The binder covered a broad surface of strands, loops and a short stretch of helix on the target, a DNA primase/polymerase bifunctional N-terminal domain-containing protein from an unclassified Methanothrix. The binder itself was a 65-residue minibinder with three helices and long connecting loops.

Target sequence: MFSPESIPFELKALDQWCVYRLEEINGQRTKVPYQLNGQRASSTDPKTWTSFNAALAAYQDLEGYDGICVMLTVENGIVFIDLDDSMEDDGTIKPWALEIVKNFNSYTERSQSGRGLHILIRATKPGPRCRSSKYPHPIEIYSHFRQCCLTGDLVVF

Starting binder: MTEEEERALTERLAKKYNIEIWKPGQKPGRSGRVSKNLLFVVALLLLFADADSEDDETEEEAARR

Every structure and binding outcome here came from prediction, and nothing was measured. Each mutant was built on the running best, initially the starting binder, and compared with it. Edits always refer to binder residues.

The first mutant was W22P/L44Y. Loop residue W22 had nestled among target P8, E10, L11, I78, L120, I121 and R122, while L44 in helix 2 met target I100, F104 and Y135. The mutant was a poorer predicted binder and could not be placed reliably. Proline may have left the pocket unfilled, or tyrosine may have crowded the helix face.

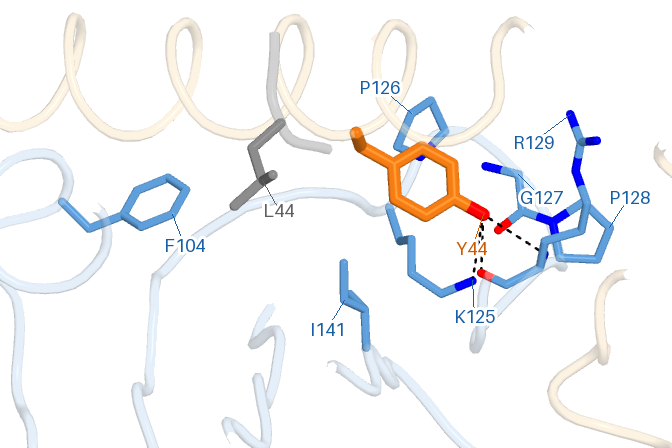
L44Y near target F104, P126 and I141, with the old side chain gray, the new one orange and target residues blue. The close-ups each come from a single predicted structure, whose polar contacts are dashed; the text counts only contacts that most of the models share.

A51S changed a loop residue whose backbone hydrogen-bonded to target R129. Predicted affinity was essentially unchanged. Serine only grazed R129, suggesting that this bond mattered little.

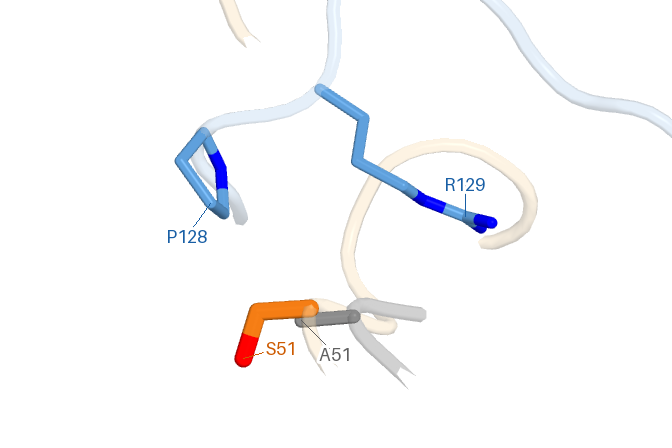
A51S beside target P128 and R129.

D56F replaced a loop aspartate that lay along target R129, R131, S132 and S133, hydrogen-bonding to S133 and, through its backbone, to R129. The score hardly moved. Phenylalanine lost the bonds to S133 but kept the backbone bond and most of the packing, which may have sufficed.

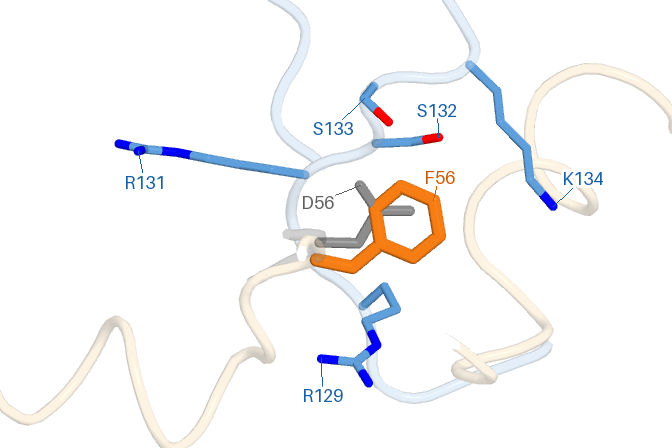
D56F with target R129, R131, S132 and S133.

N18Y/D56A shortened that same aspartate and removed a loop asparagine that hydrogen-bonded to target T124. The pair was expected to leave affinity about the same. Y18 merely brushed the target, and A56 kept only its contacts with target R129. Neither original side chain appeared essential.

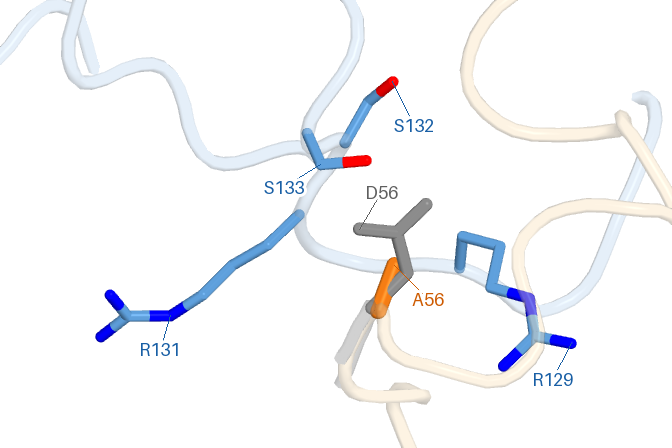
D56A alongside target R129 and R131 to S133.

F48L altered helix 2, where phenylalanine touched target C130, R131, S132, I139 and I141 and made a backbone bond to R129. This edit was expected to enhance affinity, and it entered the running best. Leucine kept just the two isoleucines, while binder A49 took over the backbone bond and binder L45 reached target F104. The smaller side chain probably let the helix settle more comfortably, despite touching less itself.

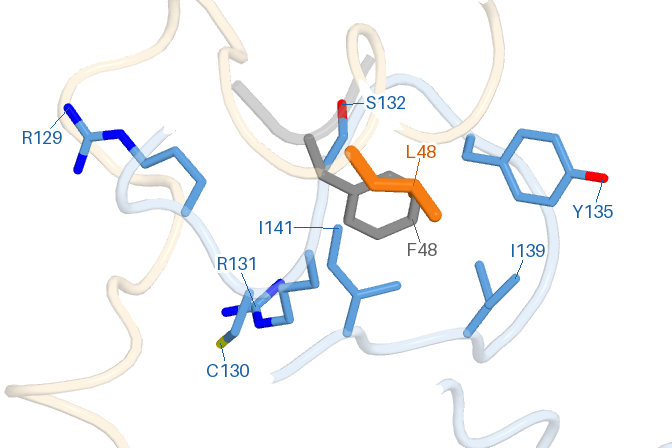
F48L among target R129, C130, I139 and I141.

In L48T/E60D, the outgoing leucine had rested on target I139 and I141, and the helix 3 glutamate on target F145. Predicted binding stayed level, so L48 and E60 remained. T48 touched target I141 and hydrogen-bonded to the backbone of target G127, while D60 bonded to target H144. New polar contacts may have offset the lost packing.

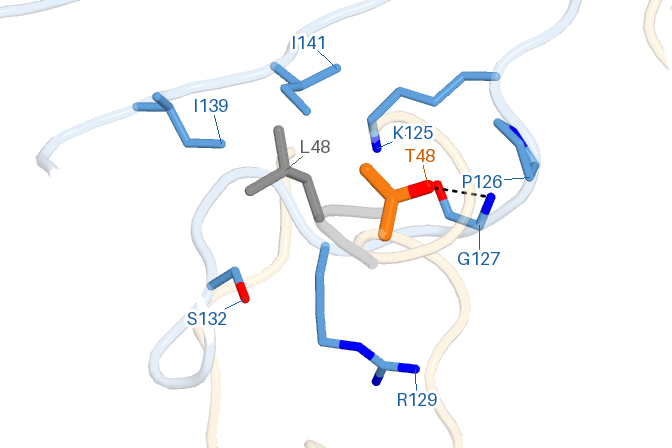
L48T with target G127, R129, I139 and I141.

I21R/G32L changed the first loop, where I21 leaned on target S106 and G32 had no lasting contact. The mutant was superior by the score and became the running best. R21 made no stable contact, but L32 occupied the pocket around target P8, L11, I78 and L120, displacing binder W22. Backbone bonds formed from L32 to target R122 and from binder S31 to target Y107. The rearranged loop likely suited this hydrophobic pocket better, although the pair alone could not assign credit.

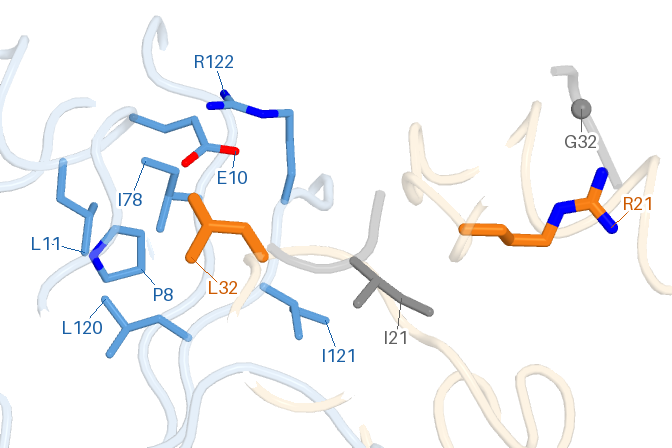
G32L and I21R, with the old binder laid onto the new pose, near target P8, L11, I78 and L120.

N37F/E57D edited two polar loop residues. N37 hydrogen-bonded to target N103, while E57 made a salt bridge with target R131 and a backbone bond with target C130. The mutant was expected to be a far weaker binder, and no dependable pose emerged. Phenylalanine has no hydrogen-bonding side chain and aspartate has less reach than glutamate, so either edit could have been responsible.

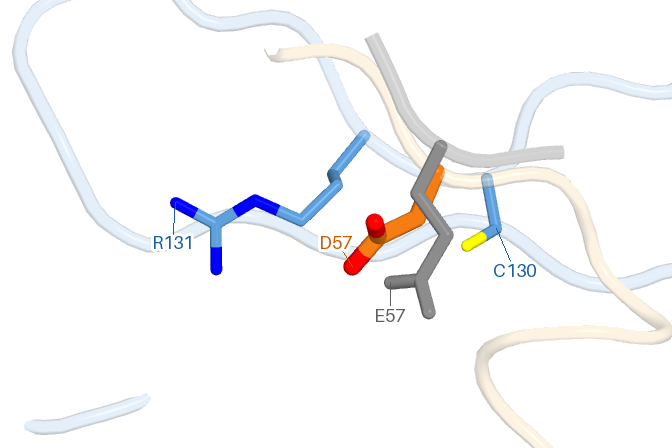
E57D next to target C130 and R131.

V34N put a polar amide in place of a loop valine lying against target I121. It was expected to reduce affinity. Asparagine held no contact, binder L32 lost part of its pocket, and binder W22 moved back in. Valine's hydrophobic contact had apparently helped hold the new loop arrangement.

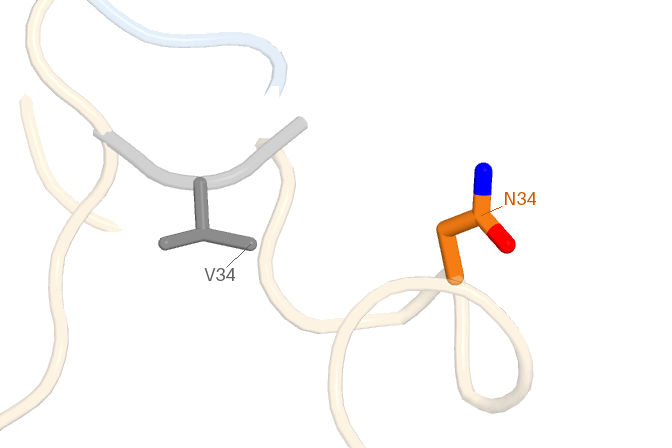
V34N, with the old binder laid onto the new pose and no target residue close enough to be drawn.

R30W/S31Y placed aromatic rings where R30 touched target L154 and S31 paired its backbone with target Y107. The score showed no real difference, and neither edit was kept. Both interactions survived, plausibly because tryptophan could also cover leucine and the backbone pairing needed no particular side chain.

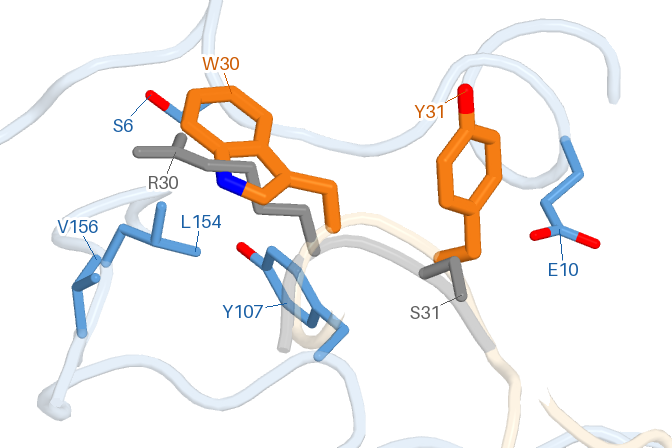
R30W and S31Y near target E10, Y107 and L154.

L45E/L48R introduced charges into helix 2, where L45 contacted target P126 and L48 contacted target Y135, I139 and I141. The result was a much poorer predicted binder, with no trustworthy placement. Burying charges against a largely nonpolar patch was the likely cost, though the two edits were not separated.

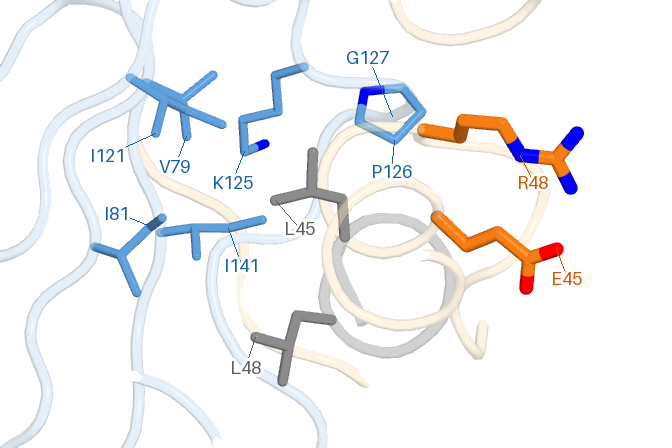
L48R and L45E, laid onto the earlier design's pose, near target I121, P126 and I141.

L32G removed the leucine from the pocket around target L11, I78 and L120 while leaving binder R21 in place. The mutant was inferior by the score. Glycine made no lasting contact, the pose shifted, and the bond between binder S31 and target Y107 disappeared. R21 found backbone partners at target N103 and F104 without making up the loss. This reversal isolated L32 as a real contributor to the earlier predicted gain.

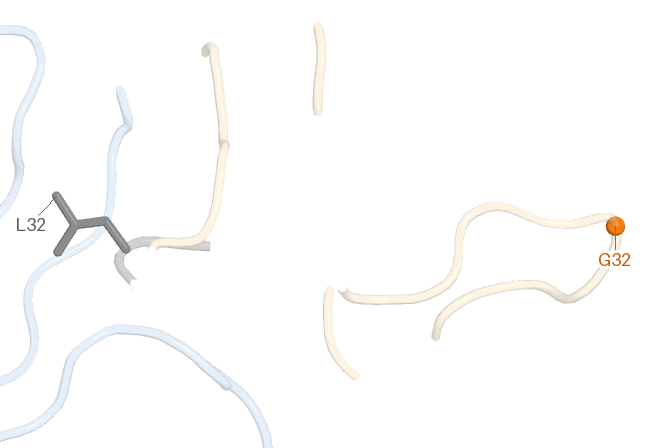
L32G, with the old binder laid onto the new pose and no target residue near enough to show.

D50Y/R65K replaced a loop aspartate that only skimmed target R129 and a terminal arginine near the like charges of target R131 and R146. The pair was expected to reduce affinity. Y50 met target G127 and K65 stayed clear of the target, while the distant first loop lost its backbone bond to target Y107 and its salt bridge to target R122. The local contacts did not explain these losses.

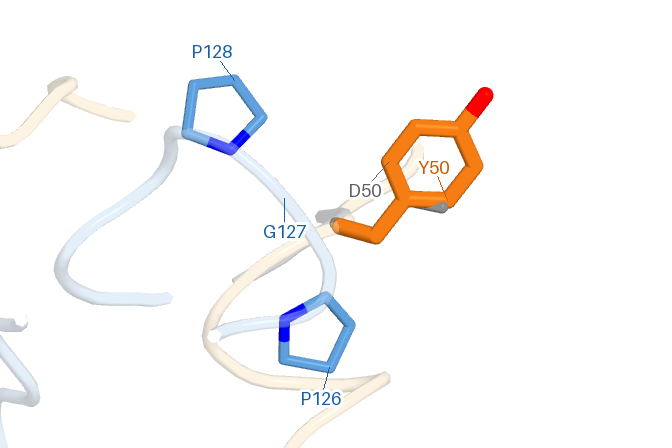
D50Y beside target P126, G127 and P128.

Y17V/N37Y changed a helix 1 tyrosine that touched target P126 and paired its backbone with target T124, along with the asparagine bonded to target N103. The mutant was far inferior by the score. V17 preserved both interactions, whereas Y37 scarcely reached N103 and the first loop lost contacts. Suspicion fell on position 37, since both mutants with a ring there fared very poorly, but each carried a second edit.

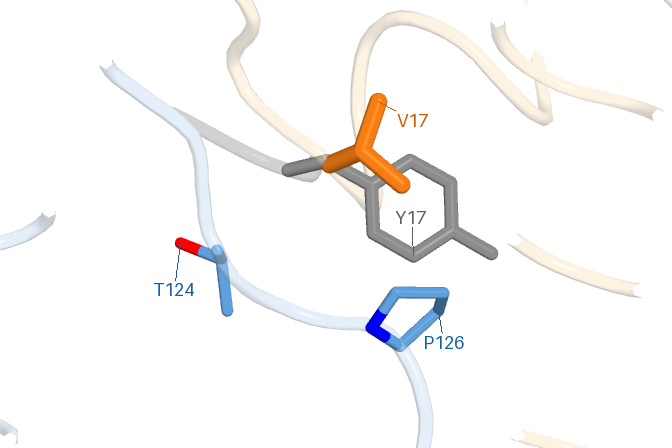
Y17V against target T124 and P126.

R30L shortened the loop residue resting on target L154. It was neither a better nor a poorer predicted binder. Leucine made only glancing contact with target P8 and L154, suggesting that little depended on this side chain.

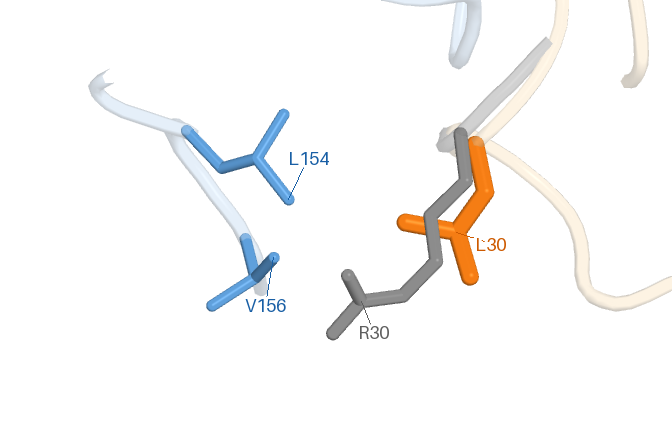
R30L near target L154 and V156.

F40N/A51S replaced a helix 2 phenylalanine spread over target E99, I100, N103 and F104, and an alanine now touching target R129 and S132. The mutant was expected to be a stronger binder, and both edits were kept. N40 touched only N103, which binder V41 now also reached, and S51 made a backbone bond to target R129. A smaller polar residue may have suited this partly polar edge. The earlier neutral result for A51S pointed toward F40N, but it came from a different background.

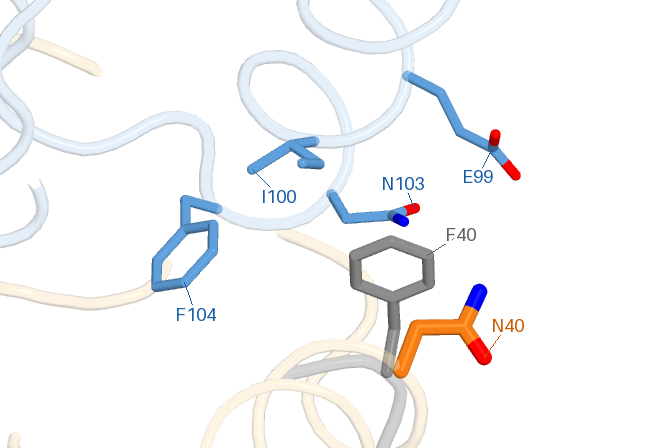
F40N with target E99, I100, N103 and F104.

This last mutant was the overall best. Carrying I21R, G32L, F40N, F48L and A51S, it was a far better predicted binder than the start, with a confidently modelled interface.

Final binder: MTEEEERALTERLAKKYNIERWKPGQKPGRSLRVSKNLLNVVALLLLLADSDSEDDETEEEAARR

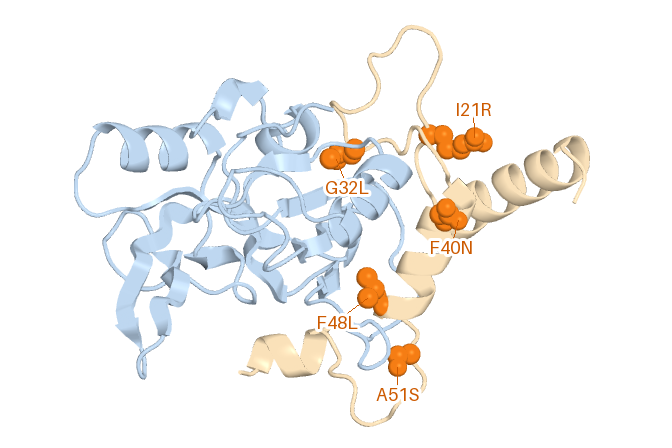
The final complex, with the target pale blue, the binder pale orange and side chains that differ from the start as orange spheres.

The predictions favored a hydrophobic anchor in the target pocket around L11, I78 and L120, supplied by binder L32 and supported by binder V34 on target I121. They also favored a nonpolar face on helix 2, with binder V41, L44, L45 and L48 covering target F104, Y135, P126, I139 and I141. At binder position 48, leucine was preferred to phenylalanine, and threonine was tolerated alongside E60D.

Around these patches, the favored design was polar. Binder N37 and N40 met target N103, binder E57 and E59 formed salt bridges with target R131 and K125, and backbone bonds ran to target Y107, R122 and R129. Binder positions 30, 31 and 56 accepted quite different side chains. The predictions argued against removing L32 or making position 34 polar and, less certainly because the edits came in pairs, against rings at 37, charges at 45 and 48, and the combinations W22P/L44Y and D50Y/R65K.